# Nanobody swaps against the clock protein KaiB

The target was KaiB from Pseudomonadota, a protein of the family known from the cyanobacterial circadian clock. The binder was a 113-residue nanobody (VHH), and both chains are numbered sequentially here, without an antibody numbering scheme.

Target sequence: MTSDAAVPIPDPGRYKLCLFVTGSTPRSARAIENMQKICDENLHGRYDLEIIDVYENPEATRDLQIIATPTLVKILPEPLRRIIGDLSDKERVLAGLNLAPVGAAHNRSK

Starting binder: QVQLQESGGGLVQPGGSLRLSCAASGTFFGLIYMGWYRQAPGKERELVASISNSGRTSYAESVEGRFTISRDNVKNTLYLQMNSLKPEDTAMYYCRDLLSGSWGQGTQVTVSS

Modelled complex:
């Protein structure tokens, strides 16, 4: 992912996101693809997305009470939010993550 | 829960260097996003640097090029290398696990002649 250092936005800064998946399955692949598209189209490079395979990180799922995968967690901006599922419904994902807060503005000429 | 303990603060002259450490312990480990925050007197706590478990870093503009965040997964330790220190860097520095929201107790950094 590209750095977003060239166009500072006077809103809450970079999103810190975590997508929990189980192994290299078609469901995991769809969730990753769906989330990547949503981030690219709506956050304009101002995000970090970590993909966490629960087979490789079982303590994180236990301690974070991840009961289903795929699950997306927005860590920053606060508050922490969770979306369960393969993230195929873009409008539901954006609404659940509050990724377009009231008063947000686009600073680009496009 | 994760417990965080900072060390390495102290008094240093302008232009000097310090290395802060944050030891993580407890029943949770999966420190997906870790960060260093600082709070100068009379100011709000601000994020200075962050690092993900895959090694992606980000920095506040005021410290970019002078500070380096890193982590040692064998020791479960987060580091902040602070070079070219300025009086404006004087603050209490806090380690944070961003996912759990847990804070360390803080370590004081004072930059003065």
């Amino acid at each position: 992912m590209t750095s977003d250092a060239a166009v500072p936005i006077p809103d809450p800064g970079r999103y810190k996101l975590c997508l929990f998946v189980t192994g290299s399955t078609p469901r995991s692949a769809r969730a990753i693809e769906n989330m990547q598209k949503i981030c690219d189209e709506n956050l304009h490079g101002r995000y970090d997305l970590e993909i966490i395979d629960v087979y490789e990180n079982p303590e994180a799922t236990r301690d974070l009470q991840i009961i289903a995968t795929p699950t997306l967690v927005k860590i920053l901006p606060e508050p922490l939010r969770r979306i369960i599922g393969d993230l195929s419904d873009k409008e539901r994902v954006l609404a659940g993550l509050n990724l377009a807060p009231v008063g947000a503005a686009h600073n680009r000429s496009k | 829960q994760v417990q965080l303990q900072e060390s390495g603060g102290g008094l240093v002259q302008p232009g000097g260097s310090l290395r802060l450490s944050c030891a993580a312990s407890g029943t949770f480990f999966g420190l997906i996003y870790m960060g260093w925050y600082r709070q100068a007197p009379g100011k709000e706590r601000e994020l200075v640097a962050s690092i993900s478990n895959s090694g992606r870093t980000s920095y506040a503009e005021s410290v970019e090029g002078r500070f380096t965040i890193s982590r040692d997964n064998v020791k479960n330790t987060l580091y902040l290398q602070m070079n070219s220190l300025k009086p404006e860097d004087t603050a209490m520095y806090y380690c944070r696990d961003l996912l759990s929201g847990s804070w360390g107790q803080g370590t004081q950094v004072t930059v003065s002649s």

The site on KaiB spanned strands carrying Lys16, Cys18, Asp48, Glu50, Ile52 and Ile75, a helical stretch from Glu59 to Leu64, and nearby loop residues including Glu78. All structures and binding effects came from structure prediction, so they are informed guesses rather than measurements.

Each step made one or two swaps in the baseline, the best design up to that point, and was compared with it.

## Step 1: Y33N and R96Q

Together, Y33N and R96Q were expected to lower affinity sharply. In CDR1, Tyr33 had packed against the target's Lys16, Glu50 and Ile75 and hydrogen-bonded to the backbone of Asp48. In CDR3, Arg96 had formed a salt bridge with the target's Glu78.

The variant had no reliable pose. Losing either the ring or the charge could have been responsible, and both swaps were dropped.

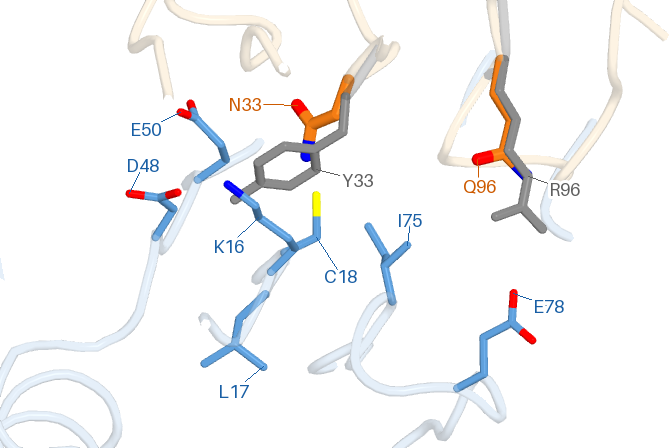
Y33N and R96Q laid onto the baseline pose near KaiB's Lys16, Asp48, Glu50, Ile75 and Glu78, with old side chains gray, new ones orange and target residues blue. In every panel, a dashed line is a polar contact in that particular model; the text goes by what most predictions agree on, which may be fewer bonds.

## Step 2: F28D and S58D

When F28D and S58D were modeled, the complex was destabilized. Phe28 in CDR1 had rested on the target's helical Glu59, Ala60 and Asp63, while Ser58 in CDR2 had hydrogen-bonded to its Lys16.

An aspartate facing that acidic helix might have been repelled, but the variant could not be placed with confidence and the two effects were not separated. The baseline stood.

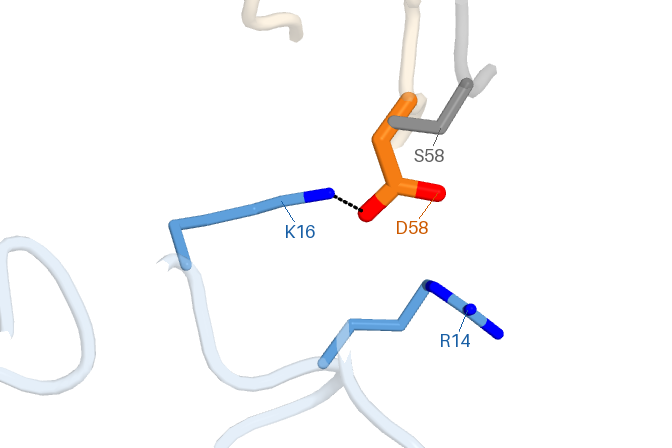
S58D beside the target's Arg14 and Lys16.

## Step 3: F28I

F28I left the nanobody about as good a binder in the prediction. Isoleucine only grazed the target's Asp63, giving up the ring's packing on Glu59, Ala60 and Asp63. That packing apparently contributed little, but the swap brought no gain and was not kept.

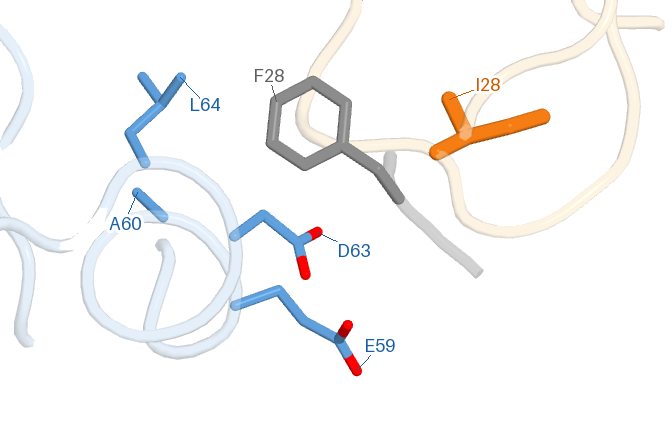
F28I beside the target's Glu59, Ala60, Asp63 and Leu64.

## Step 4: G30I and S52R

The variant with G30I and S52R was predicted to bind much worse. Gly30 in CDR1 had made no consistent target contact, whereas Ser52 in CDR2 had packed against the target's Glu50 and hydrogen-bonded to it.

Arginine could in principle pair with a glutamate, yet no dependable pose emerged. Both swaps added considerable bulk, so crowding at either position was plausible. Neither was kept.

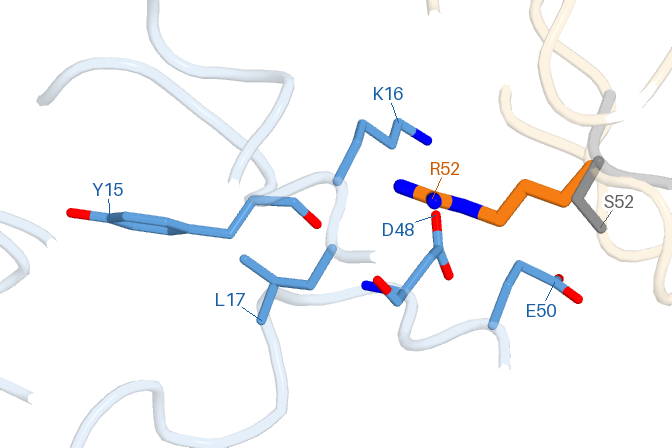
S52R laid onto the baseline pose near the target's Lys16, Asp48 and Glu50.

## Step 5: G30R

If G30R was introduced alone, binding was expected to weaken. The pose became uncertain, although the binder's Gly30 had no steady contact to lose. Glycine permits backbone shapes that other residues disfavor, and CDR1 may have needed one. The glycine stayed.

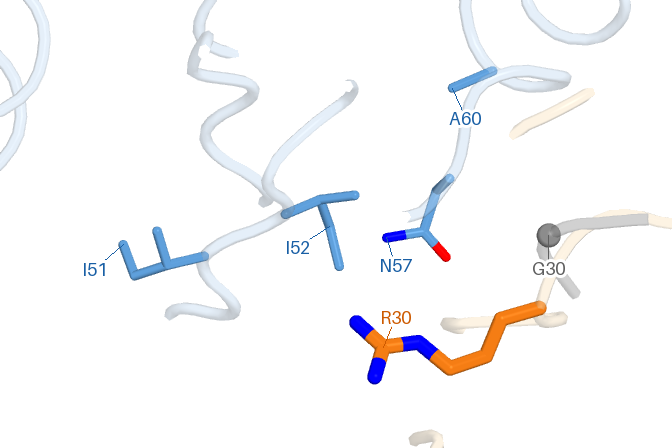
G30R near the target's Ile51, Ile52, Asn57 and Ala60.

## Step 6: G30R and L99K

Combining G30R with L99K was expected to lower affinity severely. Leu99 in CDR3 had packed on the target's Leu64 and Ile75, and the variant again lacked a trustworthy pose.

The loss exceeded that of G30R alone, suggesting a further penalty for putting a charge against those nonpolar side chains. Both swaps were discarded.

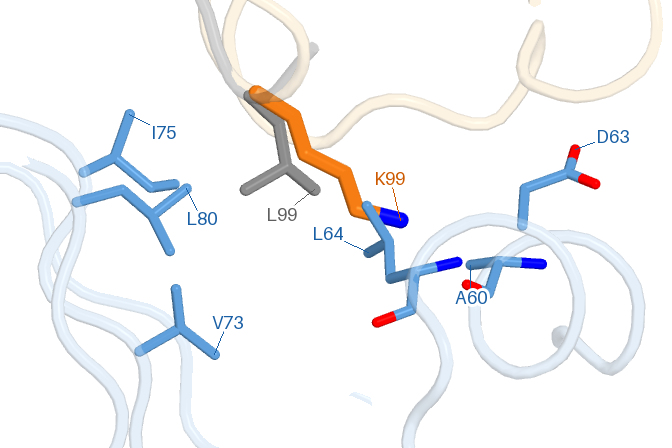
L99K laid onto the baseline pose near the target's Leu64, Val73, Ile75 and Leu80.

## Step 7: F29L

When F29L was modeled, the complex became less stable. Phe29 in CDR1 had only brushed the target's Ala60, yet with leucine the binder no longer settled into a clear pose. So faint a contact did not explain the loss. The starting design remained the baseline.

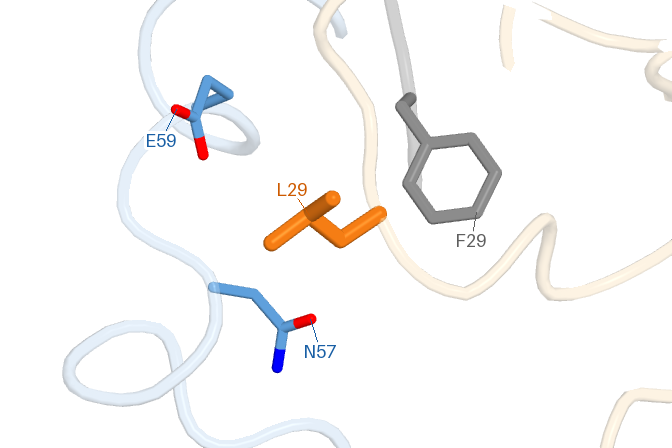
F29L near the target's Asn57 and Glu59.

## Step 8: N53I and S58D

N53I and S58D, both in CDR2, made the nanobody a stronger predicted binder. Asn53 had scarcely reached the target's Glu50, whereas Ile53 formed a backbone hydrogen bond with it and packed on the target's Ile52. Asp58 replaced serine's hydrogen bond to the target's Lys16 with packing and a salt bridge.

The pose also shifted. The binder's Phe29 gained packing on the target's Glu59 and Arg62, and its Ile32 moved off Ile52 and onto Glu59. The binder's Tyr33 and Leu99 lost their packing on Glu50 and Ile75, respectively.

Both the nonpolar contact and the charge pair made chemical sense, but neither swap was tested alone. The pair became the new baseline.

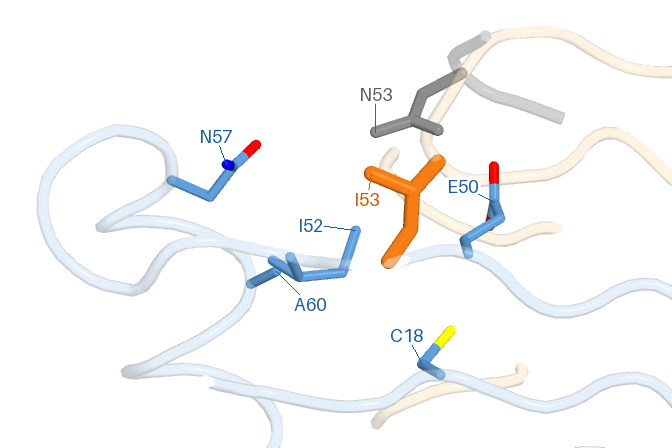
N53I among the target's Cys18, Glu50, Ile52, Asn57 and Ala60.

## Step 9: I32F

The I32F variant was predicted to bind better. Ile32 in CDR1 had packed on the target's Glu59 and Ala60, and phenylalanine extended that contact to Asp63. The binder's Phe29 also reached Asp63, while its Leu99 lost contact with Ala60.

The broad ring probably covered more of the helix, where even acidic side chains offer carbon atoms to pack against. I32F joined the baseline.

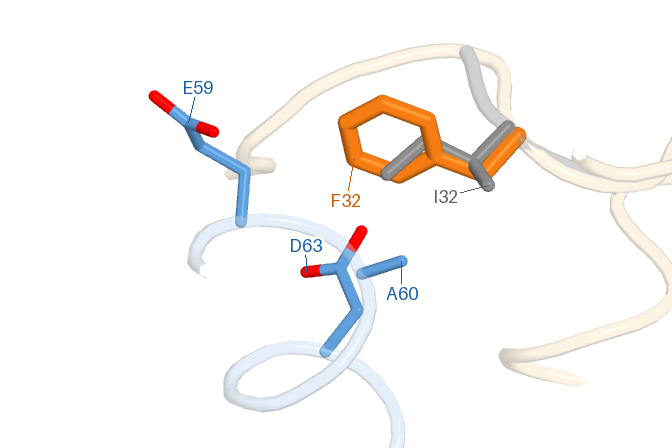
I32F against the target's Glu59, Ala60 and Asp63.

## Step 10: R56I

With R56I introduced, binding was expected to stay about the same. In this baseline, Arg56 in CDR2 lay only loosely against the target's Asp48, Leu49 and Glu50, and isoleucine just skimmed Glu50. Despite the acidic neighbors, the positive charge seemed to add little. The baseline was unchanged.

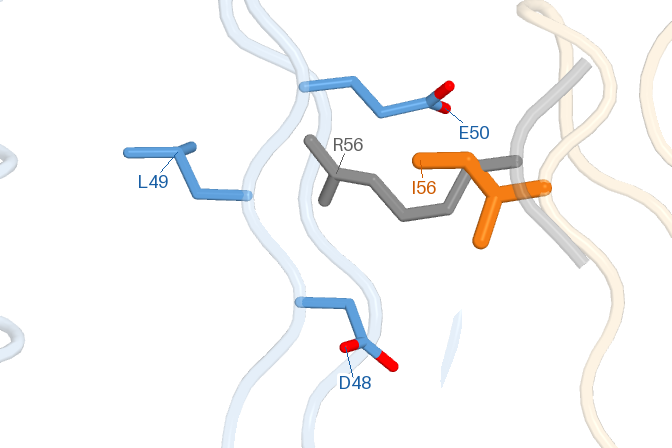
R56I beside the target's Asp48, Leu49 and Glu50.

## Step 11: D58E

D58E was expected to reduce affinity greatly. The binder's Asp58 had packed on the target's Lys16 and formed a salt bridge with it, while lying close to the like-charged Asp48.

Glutamate kept the charge but gave no credible pose. Its extra carbon may have carried the carboxylate past the lysine or too near Asp48. Aspartate was retained.

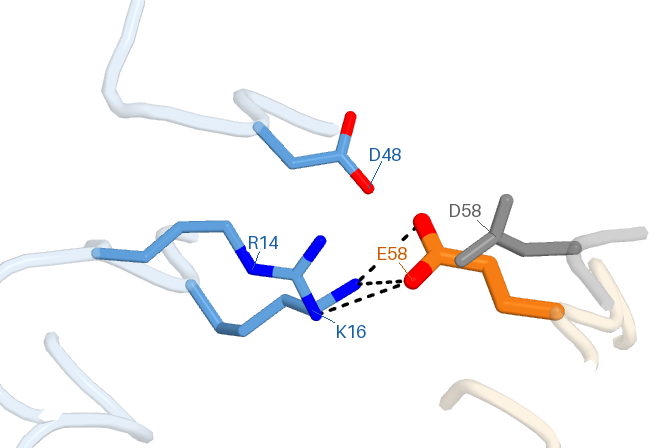
D58E near the target's Arg14, Lys16 and Asp48.

## Step 12: F32R

When F32R was modeled, the complex was weakened. Arginine packed on the target's Asp63 and formed a salt bridge with it, but gave up the ring's contacts with Glu59 and Ala60. The binder's Phe29 also came away from Arg62 and Asp63, although its Arg56 gained packing on Asp48.

One charge pair apparently could not repay the lost coverage of the helix, so Phe32 stayed.

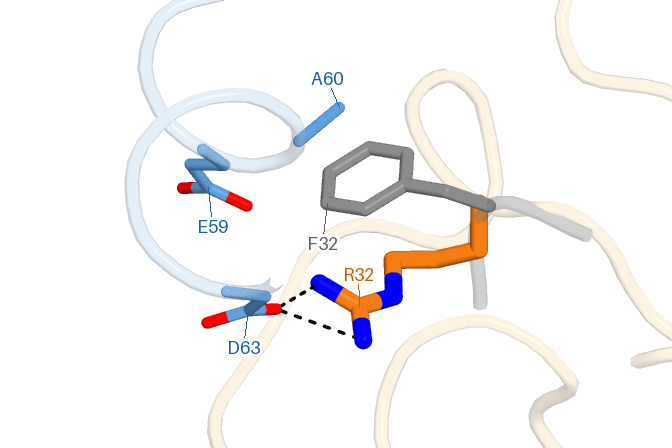
F32R beside the target's Glu59, Ala60 and Asp63.

## Step 13: F32R and I53V

F32R with I53V left the nanobody a weaker binder in the model. Here Arg32 traded the ring's helix contacts for a hydrogen bond to the backbone of the target's Asp63 and packing on Leu64. Val53 still touched the target's Ile52 but lacked isoleucine's packing on Ala60 and backbone hydrogen bond to Glu50.

The pose shifted, bringing the binder's Leu31, Arg56 and Leu99 onto Asn57, Asp48 and Ile75, respectively, while its Phe29 again left Arg62 and Asp63. Since F32R alone was also unfavorable, valine's share was unclear. Neither swap was adopted.

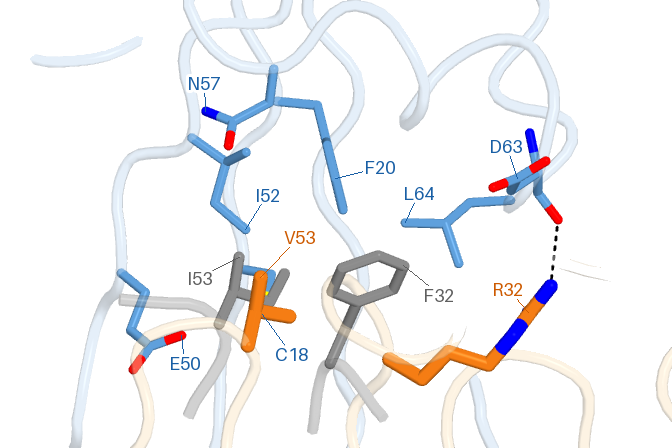
I53V and F32R near the target's Glu50, Ile52, Asp63 and Leu64.

## Step 14: L99I

The L99I variant was predicted to bind about as well as the baseline. Isoleucine packed on the target's Leu64 as leucine had, and the binder's Ile53 gained a contact with Cys18. Nonpolar character seemed to matter more at position 99 than exact branching. Leucine was kept.

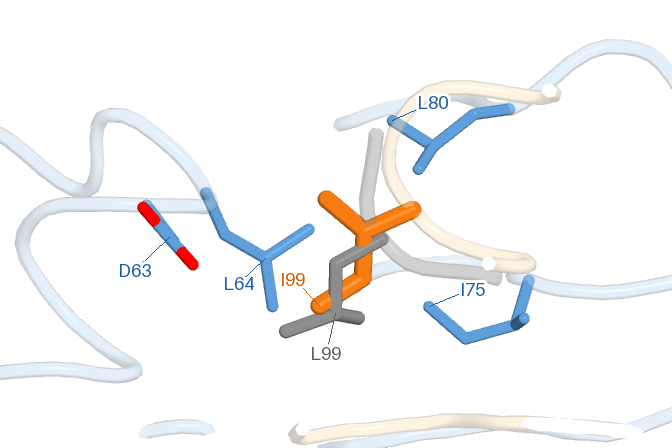
L99I near the target's Asp63, Leu64, Ile75 and Leu80.

## Step 15: S52G

If S52G was introduced, little change in binding was expected. Glycine lost serine's hydrogen bond to the target's Glu50 and made only glancing contact there. Elsewhere, the binder's Ser50 gained a hydrogen bond to Lys16, its Ile53 packed on Cys18 and its Arg56 on Asp48, while its Phe29 left Arg62.

These adjustments may have offset the missing hydroxyl. The swap was not carried forward.

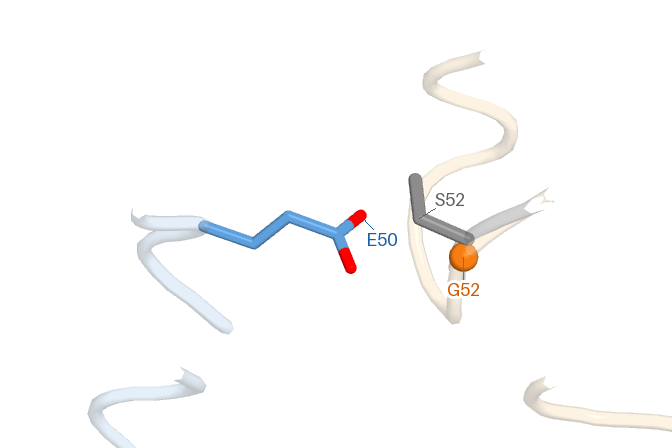
S52G beside the target's Glu50.

## Step 16: F29L

On the current baseline, F29L was expected to raise affinity. The binder's Phe29 had by now packed on the target's Glu59, Arg62 and Asp63. Leucine kept the latter two and released Glu59, so contacts alone did not explain the gain.

The same swap had been unfavorable in step 7, before the pose shifted and Phe32 arrived. A smaller side chain may have fitted better once this position lay against the helix. F29L entered the baseline.

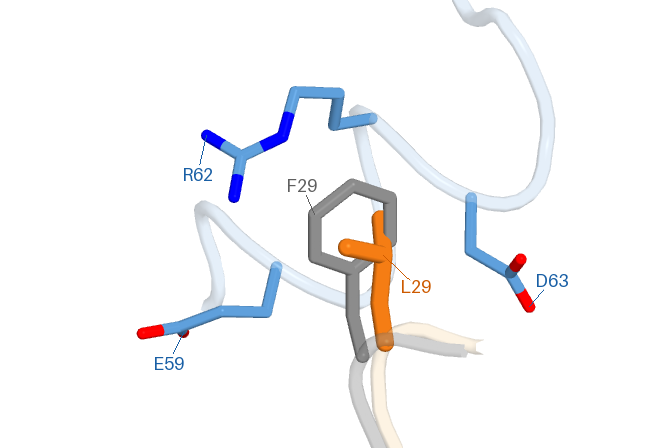
F29L beside the target's Glu59, Arg62 and Asp63.

## Step 17: R96K

When R96K was modeled, the complex was essentially unaffected. Lysine preserved the salt bridge from CDR3 to the target's Glu78, suggesting that either positive side chain could serve. Arginine remained in the baseline.

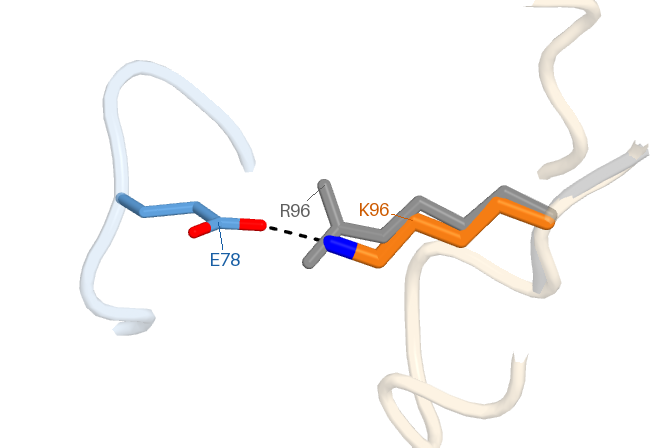
R96K beside the target's Glu78.

## Step 18: L98M

L98M left the nanobody a far weaker predicted binder. Leu98 in CDR3 had packed on the target's Ile75, and methionine kept that contact while also reaching Leu76. The contacts did not account for the loss, though a flexible, unbranched chain may have fitted less snugly. The swap was rejected.

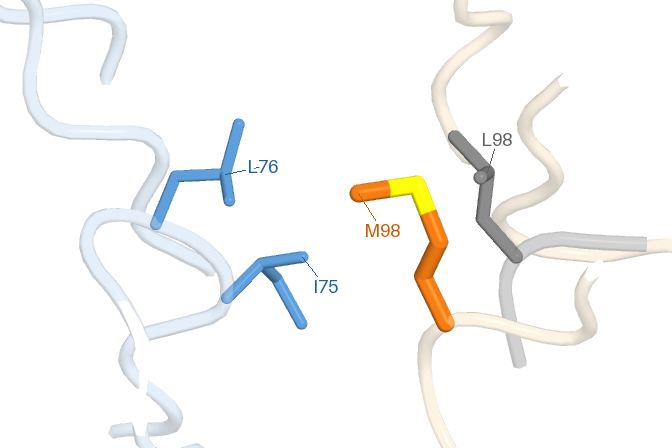
L98M beside the target's Ile75 and Leu76.

## The resulting design

The best design was the baseline from step 16, carrying F29L, I32F, N53I and S58D. It was predicted to bind far better than the start, with a confidently modeled interface.

Final binder: QVQLQESGGGLVQPGGSLRLSCAASGTFLGLFYMGWYRQAPGKERELVASISISGRTDYAESVEGRFTISRDNVKNTLYLQMNSLKPEDTAMYYCRDLLSGSWGQGTQVTVSS

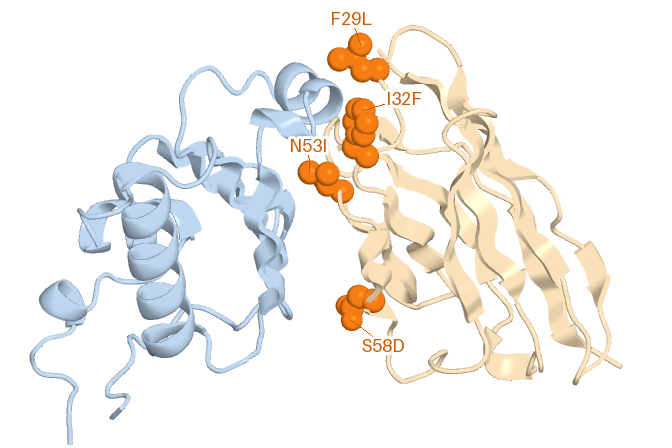
The whole final complex, with the target pale blue, the binder pale orange and the side chains that differ from the start shown as orange spheres.

## What KaiB wanted from a binder

Against the target's acidic helix, the predictions favored nonpolar coverage from CDR1: Phe32 over Glu59, Ala60 and Asp63 and, in the shifted pose, Leu29 on Arg62 and Asp63. The binder's Tyr33 lay on the strand residues Lys16, Cys18 and Ile75, though it was never changed alone.

In CDR2, they favored Ile53 on the target's Ile52 and Ala60, together with the short, acidic Asp58 opposite Lys16. The binder's Ser52, Ser54 and the backbone at position 53 hydrogen-bonded to the target's Glu50, although Ser52 tolerated glycine and Arg56 tolerated isoleucine. In CDR3, the models supported arginine or lysine at 96 facing the target's Glu78, leucine at 98 on Ile75, and leucine or isoleucine at 99 on Leu64.

The predictions argued against arginine at binder positions 30 and 32, glutamate at 58, methionine at 98 and probably lysine at 99. They also favored judging each swap in its current setting, since conserved chemistry or an extra contact did not guarantee better modeled binding.